The target is dethiobiotin synthase from Pasteurellaceae.

Target sequence: MGKVLFVSGIDTDIGKSIATGYYAKHLMQQGYSVITQKMVQTGCQDISTDIIVHRKIQGIALTEEDRQGITCPYLFDYPCSPHLSARLQQTCIDEKTIEKSTALLAQNYDYVLLEGAGA

Starting nanobody, numbered sequentially along the chain: QVQLQESGGGLVQTGGSLRLSCKASGRSFSSLAMAWSRQAPGKQREFVASISSSGSGTYYSGSVKGRFTVSRDNAKETVYLQMNDLKPEDSAVYYCAAAESGSASRAVPLYDYWGRGTQVTVSS

Here is the predicted structure of the unmutated complex.
Amino acid sequence: MGKVLFVSGIDTDIGKSIATGYYAKHLMQQGYSVITQKMVQTGCQDISTDIIVHRKIQGIALTEEDRQGITCPYLFDYPCSPHLSARLQQTCIDEKTIEKSTALLAQNYDYVLLEGAGA
Amino acid sequence: QVQLQESGGGLVQTGGSLRLSCKASGRSFSSLAMAWSRQAPGKQREFVASISSSGSGTYYSGSVKGRFTVSRDNAKETVYLQMNDLKPEDSAVYYCAAAESGSASRAVPLYDYWGRGTQVTVSS
């Protein structure tokens, strides 16, 4: 099982995404297999824009897990907080679904960098 | 523990419409999130649409948004996929899926139960 590292404590969403991407790149340069993950992202369709930023910094193409949605299981159109976005789409964010996605990633990577939702 | 049966597939011309149904049995349908995926020959299974247990949370892939509508009827224990303006690239086996969570996710591998599929063929 790979290690899950949580990325938090950064004031802006773009700063957090850049930091997550560079940390992933740093671990890859040390020879580890690394994937980044979002639990939720708002203001996007089809693919998380934060995940796109991570892959650009890592210098890799979108992965199969990205295409499958495992790296961002909840993706909402509205550009607001995750809870407000879920209520506007009349759904809930299920912790067990997120845990399942993280566990799948950890089976295949040395590190999973889990980026928290924005402030 | 949940059995899913798709129906409504068939042959249709480009620009046509088709409505798929998926009947659930075994567990309380009203607590399940439901999804549709599809797989064309030689391609990987891809997400099409999903709907929360309440019926109000819906997600669509970019390739079908505006053309397909997912809906559900909890009294009939059935989920539907209305497919309009069909294109040859929509030709695939369509699969129904369910998750015990009740929360709709686009991540196909996270669904717990799967149907046997129904073939949709769109001719030019």

All structures and binding effects described here are inferred by computation, not measured.

Round 1 tries S56→Y/A104→M, and predicted binding is essentially unchanged. In CDR2, tyrosine trades the serine's hydrogen bond to the backbone of target Q90 for packing against that residue. In CDR3, methionine rests on target T91, which alanine only grazes. Binder Q44 also gains contact with target E64, while binder Y59 leaves target F76. These exchanges may cancel out, and the starting design remains the incumbent.

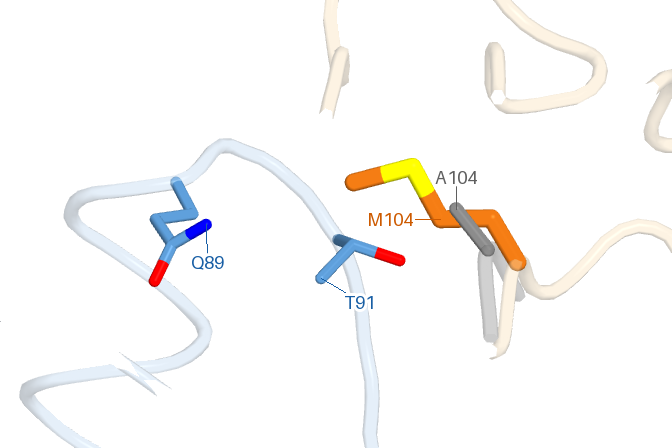
A104→M near target Q89 and T91, with the old side chain in gray, the new one in orange and target residues in blue. The close-ups each come from a single predicted structure, whose polar contacts are dashed; a bond that most other predictions lack is treated as absent in the text.

In round 2, T58→S/D112→E is predicted to be harmless but brings no clear gain. CDR2 position 58 gives up only a marginal contact with target Q89. In CDR3, glutamate preserves the aspartate's salt bridge to target K100, suggesting that either acid can reach this lysine. Neither substitution is kept.

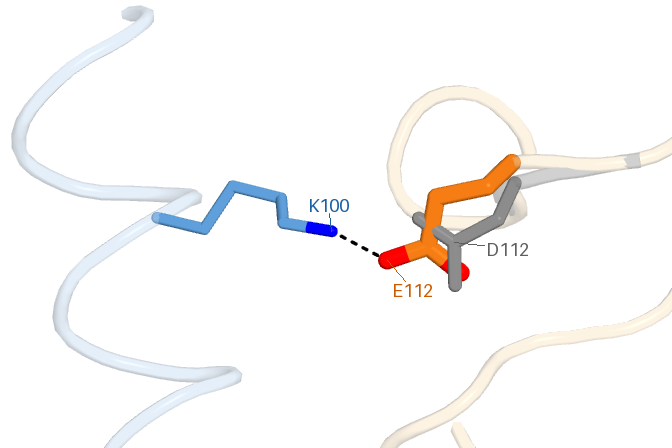
D112→E beside target K100.

Round 3 introduces S54→D/S103→A, and predicted binding is greatly improved. CDR2 position 54, previously without a stable partner, now lies against target T91. In CDR3, position 103 gives up hydrogen bonds to target Y74 and the C92 backbone, but its packing extends from Y74 and D94 to include T91, C92 and I93. Binder S105 and A107 also settle against target Y74 and P73, respectively. A methyl group may suit this niche better than a hydroxyl, although neither substitution can be credited alone. Both enter the new incumbent.

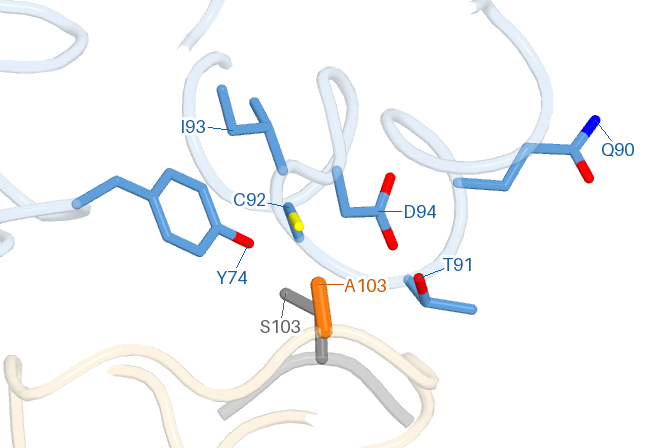
S103→A among target Y74, T91, C92, I93 and D94.

The round 4 pair, R106→Y/L110→M, is expected to hurt severely. In the incumbent's CDR3, R106 forms a salt bridge with target D46 and leans on L75, while L110 lies along the target helix at T97, K100 and S101. The variant cannot be placed reliably on the target, so the lost charge and altered packing are only candidate explanations.

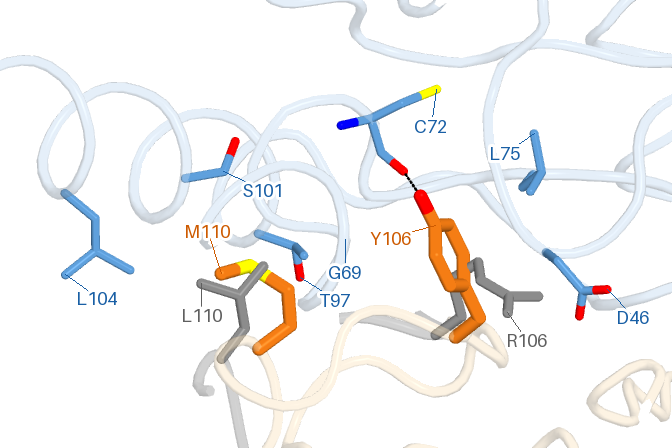
R106→Y/L110→M with target D46, L75, T97 and S101.

Round 5 tests S105→R, which is predicted to be very harmful. This CDR3 serine hydrogen-bonds to the backbone of target P73 and sits against Y74. Arginine may be too large for so close an approach, but no dependable binding arrangement emerges to confirm this.

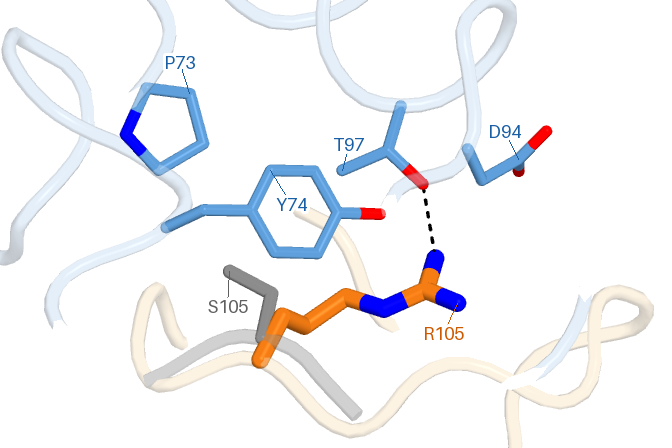
S105→R near target P73, Y74, D94 and T97.

With Y59→Q/S105→A in round 6, predicted binding is reduced. The CDR2 tyrosine lies against the ring of target F76, whereas glutamine merely brushes it and its neighbors. Alanine at 105 fits against target P73 and Y74 but lacks the hydroxyl for the backbone hydrogen bond. Either loss could matter, and the pair is dropped.

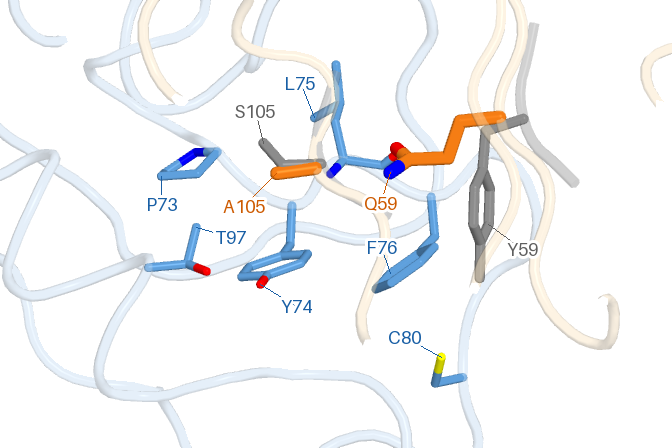
Y59→Q/S105→A along target P73, Y74, L75 and F76.

In round 7, D54→E/D112→Y is expected to hurt badly. Neither new residue holds a lasting contact, so the packing with target T91 and the salt bridge to target K100 both disappear. The nanobody shifts, and its A103 loses target Y74 and I93. The effects of the two substitutions cannot be separated here.

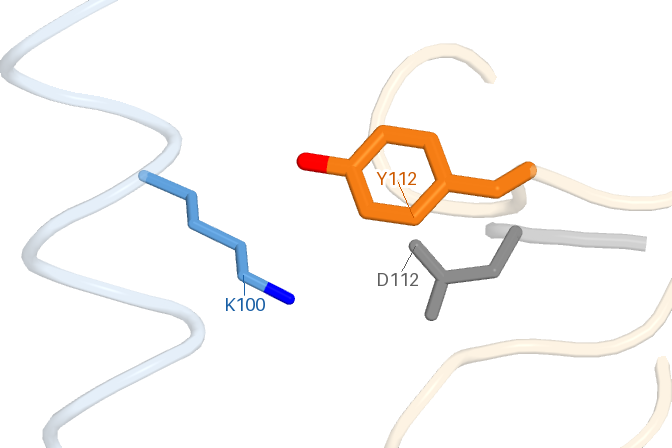
D112→Y beside target K100.

Round 8 makes the CDR3 substitution S101→N, and predicted binding is sharply reduced. Like serine, asparagine touches and hydrogen-bonds to target D94, so the local contacts do not explain the result. Farther along the loop, binder R106 exchanges its salt bridge with target D46 for a hydrogen bond to that residue's backbone, which may indicate that the larger side chain disturbs CDR3.

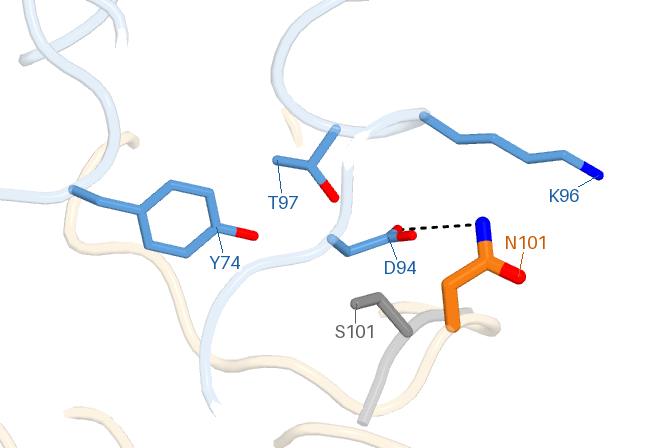
S101→N near target Y74, D94, K96 and T97.

For round 9, D54→L/A104→G is predicted to be strongly harmful. Leucine only skims target T91, where aspartate makes firmer contact, and position 104 stays at the margin of the interface. Binder R106 again loses its salt bridge to target D46, and binder A107 leaves target P73. Glycine may loosen CDR3, or leucine may fit poorly at 54.

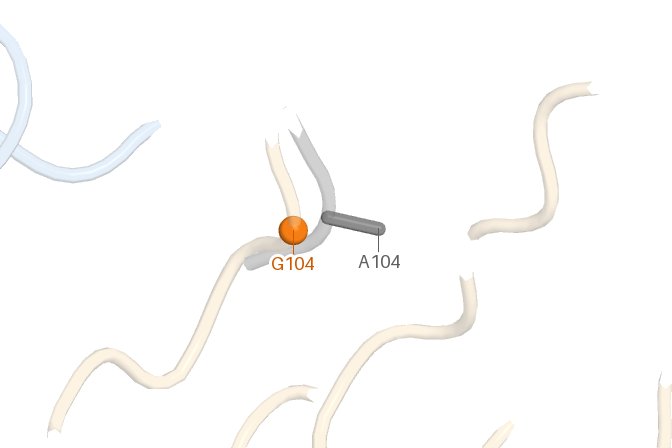
A104→G, with no target residue close enough to be drawn.

Round 10 tries P109→A, which is expected to hurt greatly. The CDR3 proline rests against target Q68 and I70, and the alanine variant yields no trustworthy model of the complex. Proline offers both a nonpolar ring and a constrained backbone, and either might be needed here.

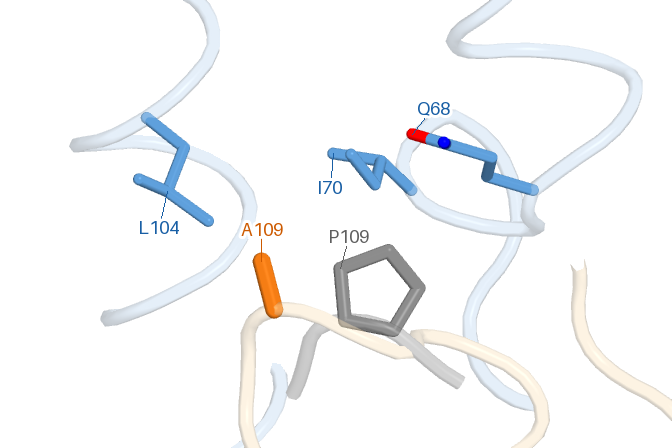
P109→A near target Q68, I70 and L104.

After D112→W in round 11, predicted binding is much reduced. Tryptophan cannot form the salt bridge to target K100 and finds no stable alternative partner. Binder Y60, S101 and A103 also lose contacts with target Q45, D94 and Y74, respectively. The charge pair plausibly helps hold the wider interface in place.

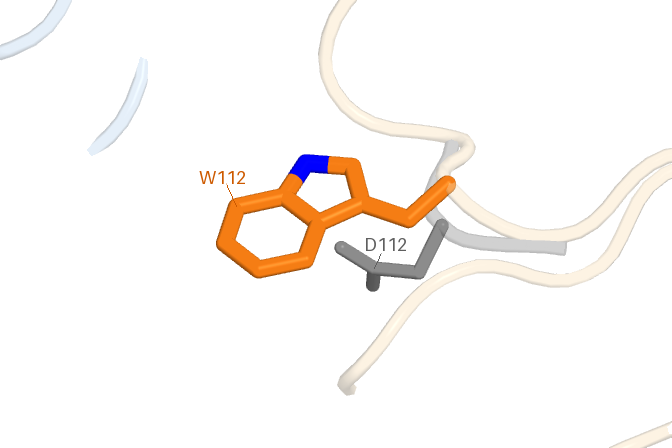
D112→W with the old binder laid onto the new pose and no target residue near enough to be drawn.

In round 12, A99→L is predicted to be helpful. Alanine at this position, near the start of CDR3, has no consistent target contact, while leucine just reaches target T97 and K100. Binder A103 gains a backbone hydrogen bond to target Y74, although it loses target D94 and binder L110 loses target T97. Because leucine's own contacts are so light, it may act by supporting the loop's shape. This variant becomes the incumbent.

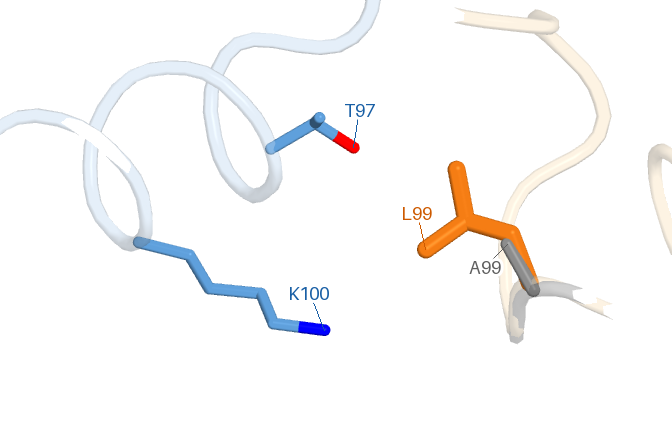
A99→L near target T97 and K100.

Round 13 applies D112→Y alone, and predicted binding is reduced. Tyrosine makes only glancing contact with target K100 in place of the salt bridge, and binder A103 loses target T91. Together with the glutamate and tryptophan variants, this suggests that position 112 needs negative charge more than bulk.

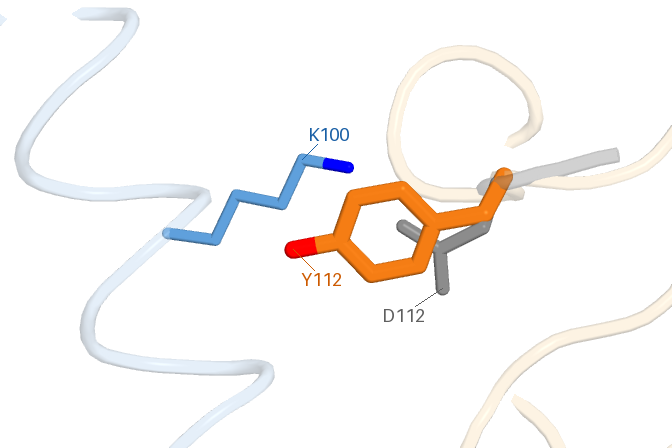
D112→Y next to target K100.

The round 14 substitutions, L99→S/A107→Y, are predicted to be highly harmful. In the incumbent, the small A107 of CDR3 sits against target G69 and P73, and L99 lightly touches the target helix. Tyrosine might crowd the first site and serine might remove support at the second, but the variant's placement is too uncertain to tell.

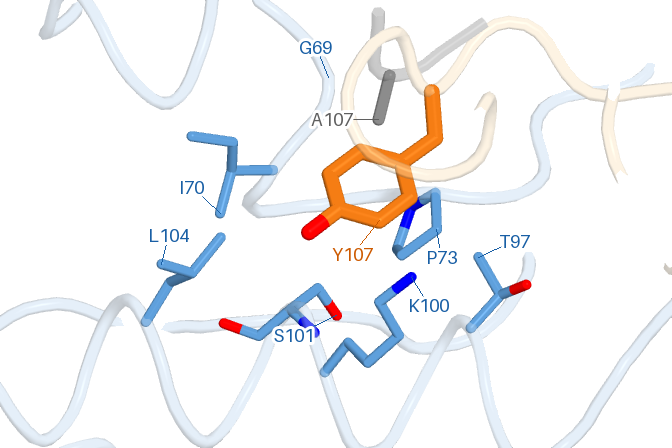
A107→Y among target G69, I70, P73, T97 and S101.

Round 15 tests R106→Y by itself, and it is expected to hurt. Tyrosine spreads over target G69 and C72 through L75 and hydrogen-bonds to the C72 backbone, but forfeits the salt bridge to target D46. Target Y74 also loses its hydrogen bond with binder A103 and its packing with binder S105. The broader contact apparently does not repay these losses.

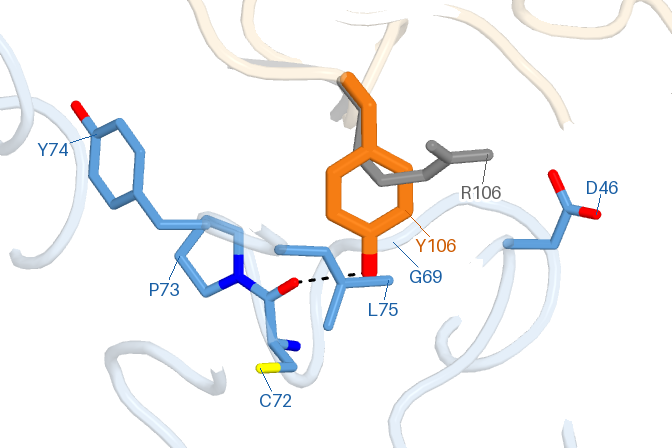
R106→Y with target D46, G69, C72, P73, Y74 and L75.

With L110→T in round 16, predicted binding is greatly reduced. Threonine keeps the backbone hydrogen bond to target K100, still lies against K100 and S101, and adds T97, so its own contacts offer little explanation. Elsewhere, binder A103 detaches from target Y74 and binder Y60 loses its hydrogen bond to target Q45. The shorter, more polar side chain may seat the nanobody differently.

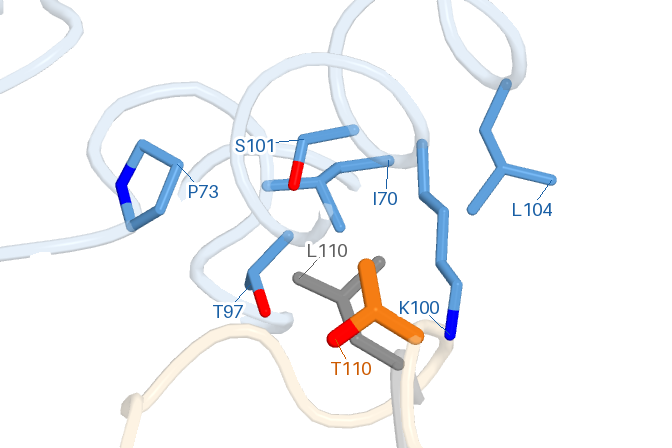
L110→T near target I70, T97, K100, S101 and L104.

In round 17, S52→Y/D54→Y is predicted to be harmless, with no clear benefit. CDR2 position 52 goes from grazing target T91 to resting on target C92 and hydrogen-bonding to its backbone. Position 54 trades packing against target T91 for a bond to its backbone. Binder A103 meanwhile loses both of those target residues, which may offset the gains, and the incumbent stands.

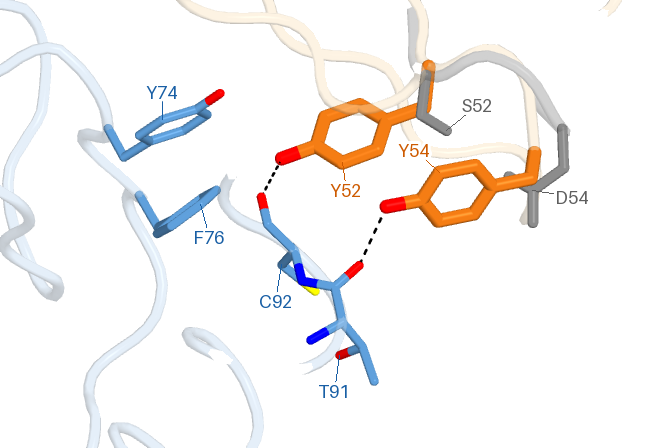
S52→Y/D54→Y near target Y74, F76, T91 and C92.

The best design overall is the round 12 incumbent, carrying S54→D/A99→L/S103→A. Its predicted binding is greatly improved over the start, and its interface is modelled with moderate confidence.

Final sequence: QVQLQESGGGLVQTGGSLRLSCKASGRSFSSLAMAWSRQAPGKQREFVASISSDGSGTYYSGSVKGRFTVSRDNAKETVYLQMNDLKPEDSAVYYCAALESGAASRAVPLYDYWGRGTQVTVSS

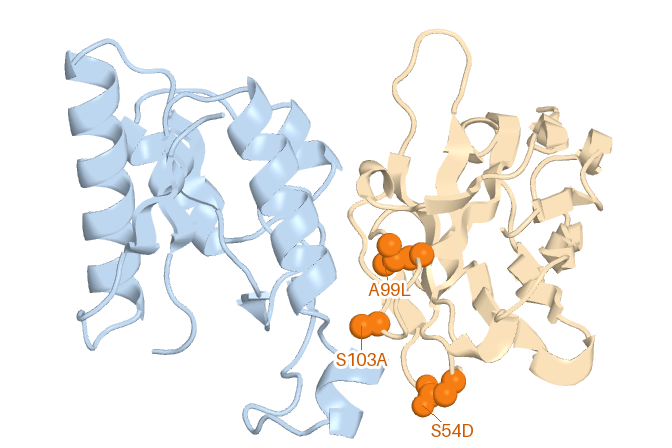
The whole final complex, with the target in pale blue, the binder in pale orange and the side chains of S54→D/A99→L/S103→A as orange spheres.

Against this target, the predictions favor a closely fitting CDR3 with complementary charges: arginine at binder position 106 for target D46, and an acid at 112 for target K100. They also favor small binder side chains, with S101 bonding to target D94, A103 nestled between target Y74 and T91 through I93, S105 bonding to the target P73 backbone, and A107 against target G69 and P73. Nonpolar binder residues complete the loop, with P109 on target Q68 and I70, L110 on the target helix at K100 and S101, and L99 at the edge of that helix.

Outside CDR3, the favored design keeps aromatic Y59 on target F76, along with framework contacts to target Q45, D46 and D77 that no round tests directly. Binder D54 meets target T91, but its separate contribution is unknown, and added aromatic residues at 52, 54 and 56 bring no predicted gain in the combinations tried. The predictions argue against replacing either CDR3 salt bridge with an aromatic residue, enlarging S101 or S105 (and possibly A107), or shrinking P109 or L110.